Biochemist: The target is an acyl carrier protein from Micromonospora: MTTTAVLVEVLAGKLEMPSSEISESATFEELAADSLTLLEMSLALEKRLKVRIDEGTLQPEHRITEAAEILESLPRLA

The starting antibody Fv, numbered sequentially along each chain, is: VH: EVQLVESGGGLVQPGRSLRLSCAASGFTFSKYWMHWVRQVPGKGLEWVSGISLQSGTIGYVKSVKGRFTISRDNAKNSLYLQMNSLRAEDTALYYCVKMPFYPGLGGDTNSWGQGTLVTVSS VL: DIQMTQSPSTLSASVGDRVTITCRASQSIESRLAWYQQKPGKAPKFLIYKASRLHRGTPSRFSGSGDGTEFSLTISSLQPDDFATYYCLEWYTVVGTFGQGTKVEIK

Co-folded model of the target and the binder:
Amino acid sequence: MTTTAVLVEVLAGKLEMPSSEISESATFEELAADSLTLLEMSLALEKRLKVRIDEGTLQPEHRITEAAEILESLPRLA
Amino acid sequence: EVQLVESGGGLVQPGRSLRLSCAASGFTFSKYWMHWVRQVPGKGLEWVSGISLQSGTIGYVKSVKGRFTISRDNAKNSLYLQMNSLRAEDTALYYCVKMPFYPGLGGDTNSWGQGTLVTVSS
Amino acid sequence: DIQMTQSPSTLSASVGDRVTITCRASQSIESRLAWYQQKPGKAPKFLIYKASRLHRGTPSRFSGSGDGTEFSLTISSLQPDDFATYYCLEWYTVVGTFGQGTKVEIK
């Protein structure tokens, strides 16, 4: 799965909506993802992607495509 | 304008310690990974250490692990490198570096300081 | 630690030449590779990230390619400003590794 696909899957689960209804060009705030959702999503993504996602890495103004690029740039955990 | 100013270098004997500092300005320091990179004059670059935004993830090159400690103080916009048990092979110009692998959202870029020279000589 | 083998060590070229520099990783690093340019007495300058994406301000004559273990930097038509030393950098885990560098000199 691509990083974008993983991100959409995790987000869809947290927002309780179908993945097909999530536009990759949307920002997290346009999808009404609040700070708790971003934190919970970040914790799930750490496990799925095996990277450390520090607080503040994913922000409400990030588009899903931008967030995927950020996640792809983070060092993998050993 | 992004500025990174390193300090704390000097001449020391093997086995001694130095603490390097880097003062950052012109960007939101707490939003970026910070790194130390060194270069022996006339030679290639060597990545030394990196530290995440909130210090949750830290890496060291094998040759310095256990001897060097990277840290940051986000309230002071400062990056540090504590260098213990210094060896002759640690002699280099040490650069403070704002994260190079992160996409430059909004035009932010990789930035390097001018470096601080550490000479370890018996 | 991952080892990076960069070649050639030195490359002589003329203005207008196509120049290609290669880096090989000791294991797959996906596309987690950057390219830097350094001139004598100056700090390195960031050129390319994620193997093939131009950093903002990098001239379009620069291009990067590769994924996995084999990577290249190409300058399509060498300019006077491009005579410098070039480094690849991988940062696949929390530890980074530079290649040894390639000095591009006037022929």

Structural biologist: Every structure and binding outcome here is computed, and none is measured.

Biochemist: What does the first step, heavy-chain K31L, do?

Structural biologist: Predicted binding is essentially unchanged, so the starting design remains the baseline. In CDR-H1, lysine rests against target Q59, while leucine only grazes G56 and Q59. The charge seems to matter little here.

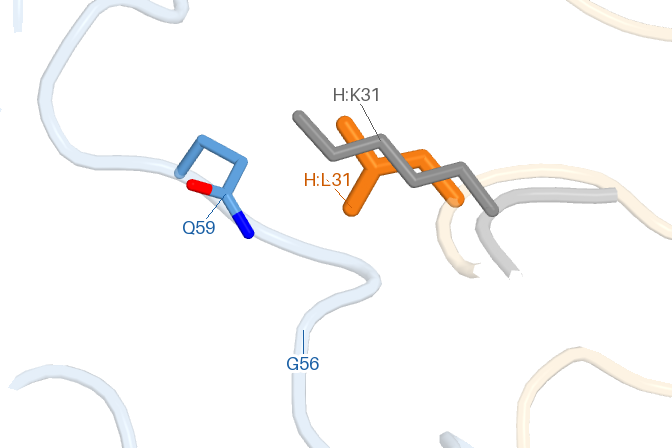
Heavy-chain K31L near target G56 and Q59, with the old side chain gray, the new one orange and target residues blue. The close-ups each come from a single predicted structure, whose polar contacts are dashed; a bond that most other predictions lack is treated as absent in the text.

Biochemist: And heavy-chain T57K with light-chain R53H?

Structural biologist: The pair scores far below the baseline and is dropped. The CDR-H2 threonine lay against target R52, and the CDR-L2 arginine formed a salt bridge with target E69. No reliable binding mode emerges. Lysine might repel R52, and the mostly neutral histidine would weaken the bridge, but either replacement could be responsible.

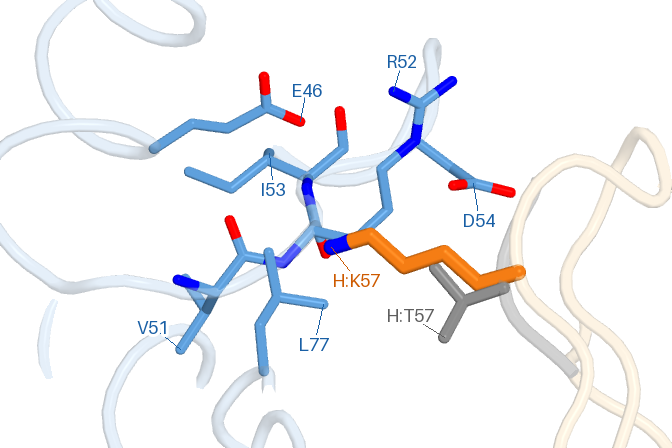
Heavy-chain T57K near target R52 and D54, overlaid on the earlier pose.

Biochemist: What about heavy-chain Q54T/G56S?

Structural biologist: This is predicted to stabilize the complex and becomes the baseline. In CDR-H2, threonine keeps the glutamine's backbone hydrogen bond to target D54, adds a side-chain bond and nestles against it. Serine also bonds to D54, which glycine only skimmed. Short hydroxyl side chains suit a carboxylate, though the replacements' separate shares are unknown.

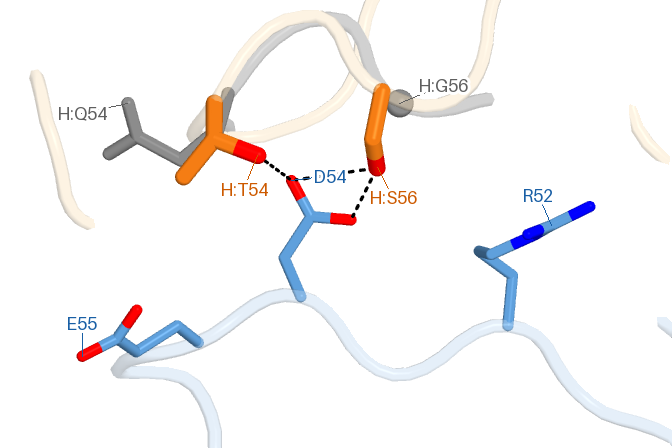
Heavy-chain Q54T/G56S with target R52, D54 and E55.

Biochemist: How does heavy-chain L53S with light-chain R32N fare?

Structural biologist: Predicted binding is much weaker, and neither is kept. The CDR-H2 leucine lay against target D54 and bonded to it through its backbone. The CDR-L1 arginine touched target R76 and bonded to the backbone of E72 and L74. Both replacements are smaller and polar, but the variant's placement is too uncertain to show what is lost.

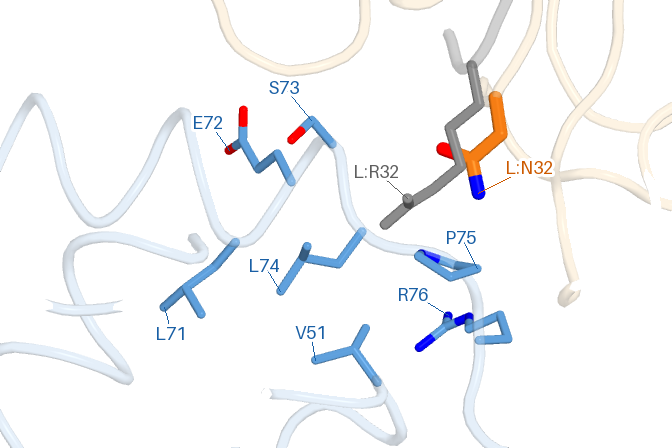
Light-chain R32N beside target E72, L74 and R76.

Biochemist: What happens with heavy-chain T57Q?

Structural biologist: It scores above the baseline and is carried forward. Threonine now only brushes target R52, whereas glutamine lies along it and hydrogen-bonds to both its backbone and target D54. A longer, neutral amide apparently reaches partners that threonine cannot.

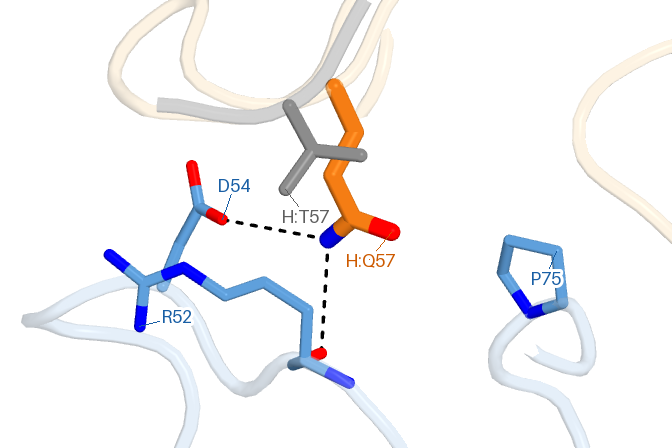
Heavy-chain T57Q with target R52, D54 and P75.

Biochemist: And heavy-chain S52T/F101S?

Structural biologist: That is predicted to destabilize the complex severely, so the baseline stands. The CDR-H2 serine hydrogen-bonded to target D54, and the CDR-H3 phenylalanine lightly touched target S73. The variant has no dependable pose. An extra methyl might crowd the D54 site, or losing the ring might unsettle CDR-H3.

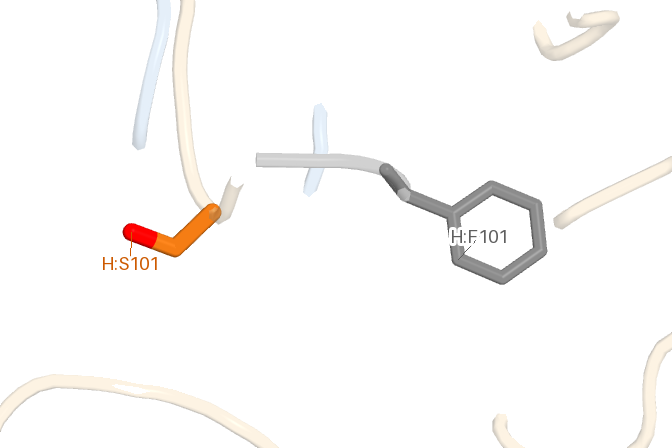
Heavy-chain F101S, overlaid on the earlier pose.

Biochemist: What comes of heavy-chain Y102W/L105E, both in CDR-H3?

Structural biologist: It scores level with the baseline and is not adopted. Tryptophan keeps the tyrosine's contact with target I70 and extends to E66, while heavy-chain F101 settles against target S73. Glutamate gives up the leucine's contacts with target H62, E66 and I70. Gains and losses may cancel.

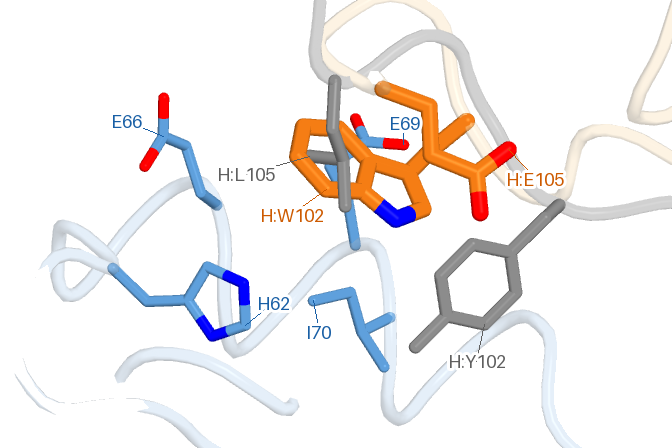
Heavy-chain Y102W/L105E near target H62, E66 and I70, with the old binder overlaid on the new pose.

Biochemist: How about heavy-chain Y102M with light-chain K50Y?

Structural biologist: Predicted binding is far weaker, and the pair is discarded. The ring that covered target I70 goes, as does the CDR-L2 lysine's salt bridge to target E72. Either loss could matter, and no convincing arrangement of the complex is found.

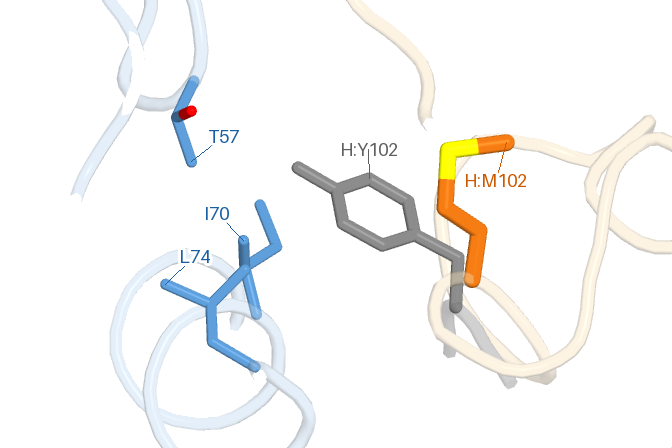
Heavy-chain Y102M near target T57, I70 and L74, overlaid on the earlier pose.

Biochemist: What does heavy-chain L53R do?

Structural biologist: It scores far below the baseline, which keeps its leucine. That residue fits against target D54, G56 and T57, and with arginine the binder has no well-defined position. Despite the acidic neighbors, I infer that a compact hydrophobic fit matters more here than positive charge.

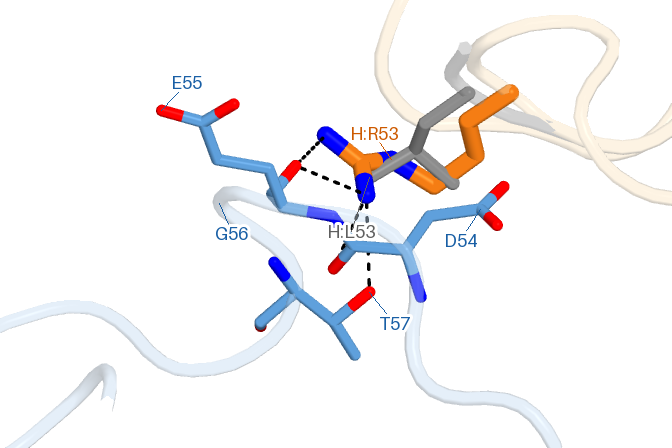
Heavy-chain L53R with target D54, E55, G56 and T57.

Biochemist: And heavy-chain T54Y/S56N?

Structural biologist: These replacements are predicted to destabilize the complex greatly and are left behind. Both positions lose their hydrogen bonds to target D54: tyrosine lies against E55 instead, and asparagine merely touches D54. Heavy-chain L53 also loses its packing there, although heavy-chain Y102 gains contact with target E69. The larger side chains probably spoil the loop's fit around the aspartate.

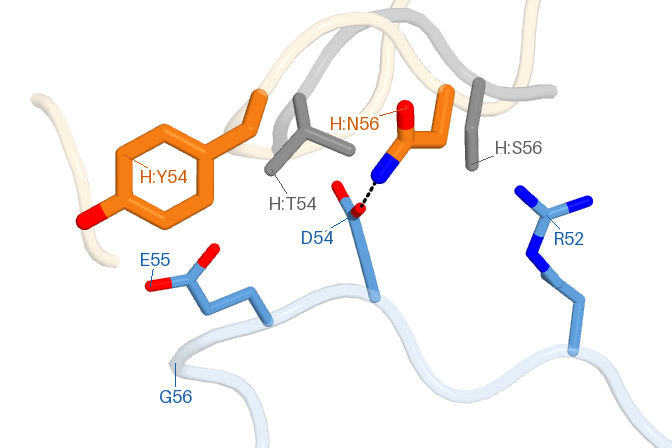
Heavy-chain T54Y/S56N with target R52, D54, E55 and G56.

Biochemist: What about heavy-chain S52R with light-chain R32E?

Structural biologist: Predicted binding is much weaker, so the baseline holds. Glutamate might seem a good partner for target R76, but it cannot donate the arginine's hydrogen bonds to the target backbone. Meanwhile, a bulky arginine displaces the serine bonded to target D54. Without a trustworthy pose, the cause stays open.

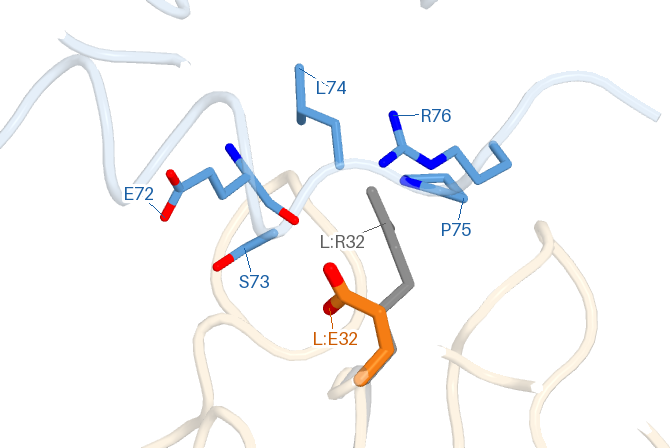
Light-chain R32E near target E72, L74 and R76, overlaid on the earlier pose.

Biochemist: How does heavy-chain S52V with light-chain T93I do?

Structural biologist: It scores far below the baseline and is set aside. Valine has no hydroxyl for target D54, while the CDR-L3 threonine only skimmed target P75 and R76. The docking is unresolved. I suspect the serine's loss, though all its replacements so far came with another change.

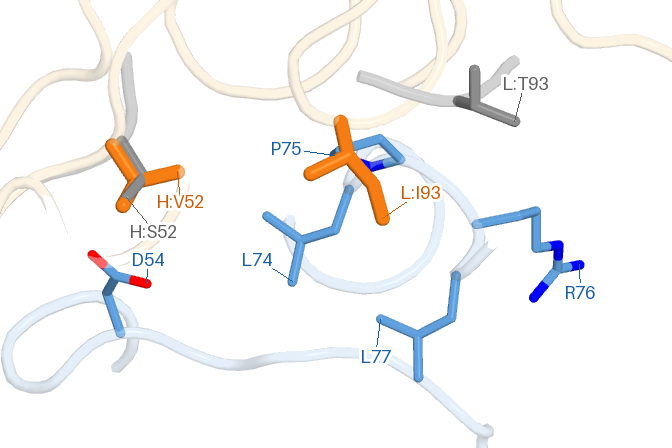
Light-chain T93I and heavy-chain S52V near target D54, P75 and R76, overlaid on the earlier pose.

Biochemist: And heavy-chain P103S/T109S?

Structural biologist: Predicted binding is stronger, making this the new baseline. In CDR-H3, serine touches target E69 less than proline did, and position 109 has no lasting target contact before or after. Light-chain R53 gains a salt bridge to target E72. The local contacts don't explain the gain, though a subtle loop adjustment might.

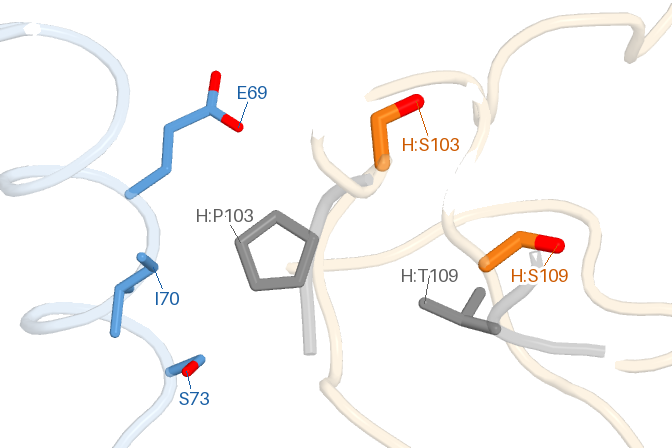
Heavy-chain P103S/T109S with target E69, I70 and S73.

Biochemist: What does light-chain R32L do?

Structural biologist: It scores about even with the baseline, so arginine stays. Leucine loses the hydrogen bond to the target's L74 backbone but rests against S73 and R76, and heavy-chain Y102 picks up target E69. Removing a positive charge beside R76 may help offset the lost bond.

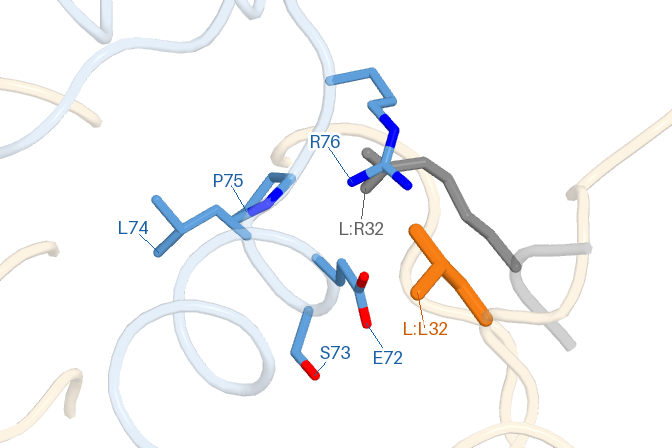
Light-chain R32L with target S73, L74 and R76.

Biochemist: And light-chain R32L/V94E?

Structural biologist: This is predicted to destabilize the complex and is not retained. Leucine again touches target R76, but glutamate in CDR-L3 scarcely reaches target P75, where valine sat snugly. Heavy-chain Q57 loses its bond to the target's R52 backbone, while light-chain Y49 gains one to target E69. Since R32L alone was neutral, V94E is the likely cause, as a charge poorly suits proline's nonpolar ring.

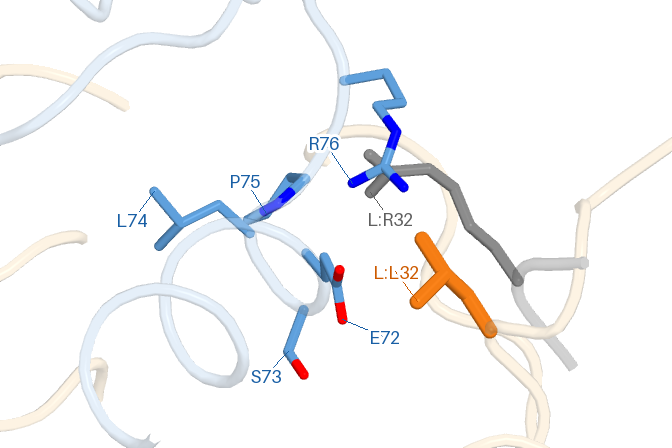
Light-chain R32L beside target S73, P75 and R76.

Biochemist: What happens with heavy-chain K31Q/L53Y?

Structural biologist: The pair scores far below the baseline and is dropped. Glutamine loses the lysine's contact with target Q59. Tyrosine still touches target D54 and T57, but loses G56 and the backbone bond to D54. The bridge from light-chain R53 to target E72 also goes. As position 31 tolerated leucine, the bulky tyrosine is the likelier culprit.

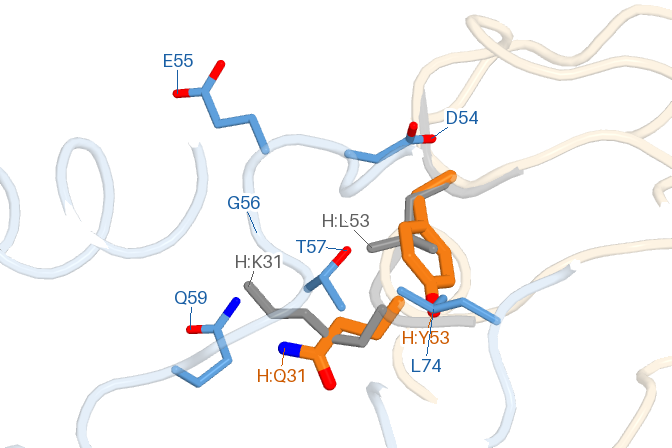
Heavy-chain K31Q/L53Y with target D54, G56, T57 and Q59.

Biochemist: And heavy-chain L53P/Y102S?

Structural biologist: Predicted binding is far weaker, and the baseline is unchanged. Proline lacks a backbone NH to donate and hardly meets target D54, while serine only grazes target I70, which tyrosine covered. Heavy-chain Q57 loses its bond to D54, and light-chain R53 its bridge to target E72. Both replacements plausibly contribute.

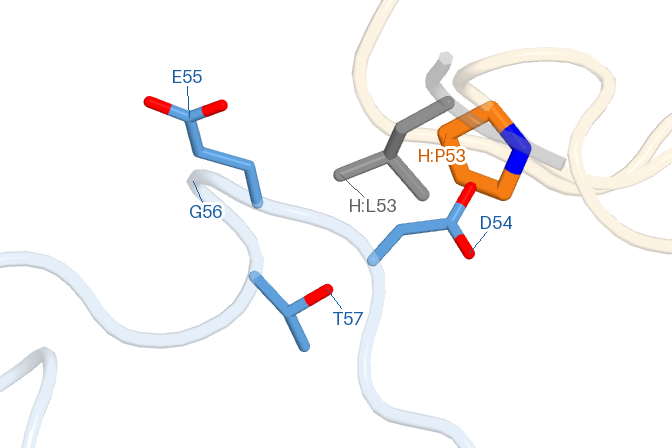
Heavy-chain L53P with target D54, E55, G56 and T57.

Biochemist: Which design comes out best overall?

Structural biologist: The one carrying heavy-chain Q54T/G56S/T57Q/P103S/T109S. It scores far above the start, with moderate confidence in its predicted interface. Its sequence is: VH: EVQLVESGGGLVQPGRSLRLSCAASGFTFSKYWMHWVRQVPGKGLEWVSGISLTSSQIGYVKSVKGRFTISRDNAKNSLYLQMNSLRAEDTALYYCVKMPFYSGLGGDSNSWGQGTLVTVSS VL: DIQMTQSPSTLSASVGDRVTITCRASQSIESRLAWYQQKPGKAPKFLIYKASRLHRGTPSRFSGSGDGTEFSLTISSLQPDDFATYYCLEWYTVVGTFGQGTKVEIK

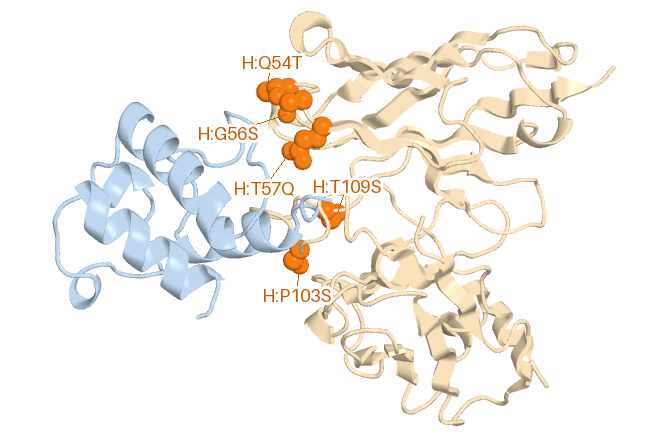
The final complex, with the target pale blue, the binder pale orange and side chains that differ from the start as orange spheres.

Biochemist: So what does this target want from a binder?

Structural biologist: The predictions favor surrounding target D54 with neutral hydrogen-bond donors: short hydroxyls at heavy-chain 52, 54 and 56, and glutamine at 57, which also reaches target R52. Within that loop they favor leucine at heavy-chain 53.

On the target's helix, they favor an aromatic ring at heavy-chain 102 against I70, and positive charges at light-chain 50 and 53 for E72, though that evidence comes from paired replacements. Target P75 suits nonpolar neighbors, namely heavy-chain W33 and light-chain W91 and V94. Target R76 pairs with light-chain E30 and the backbone of light-chain Y92. Heavy-chain 31 and light-chain 32 each tolerate leucine.

The predictions disfavor bulky side chains at heavy-chain 52, 53, 54 and 56, loss of the hydrogen bonds to target D54, and a negative charge at light-chain 94 beside target P75.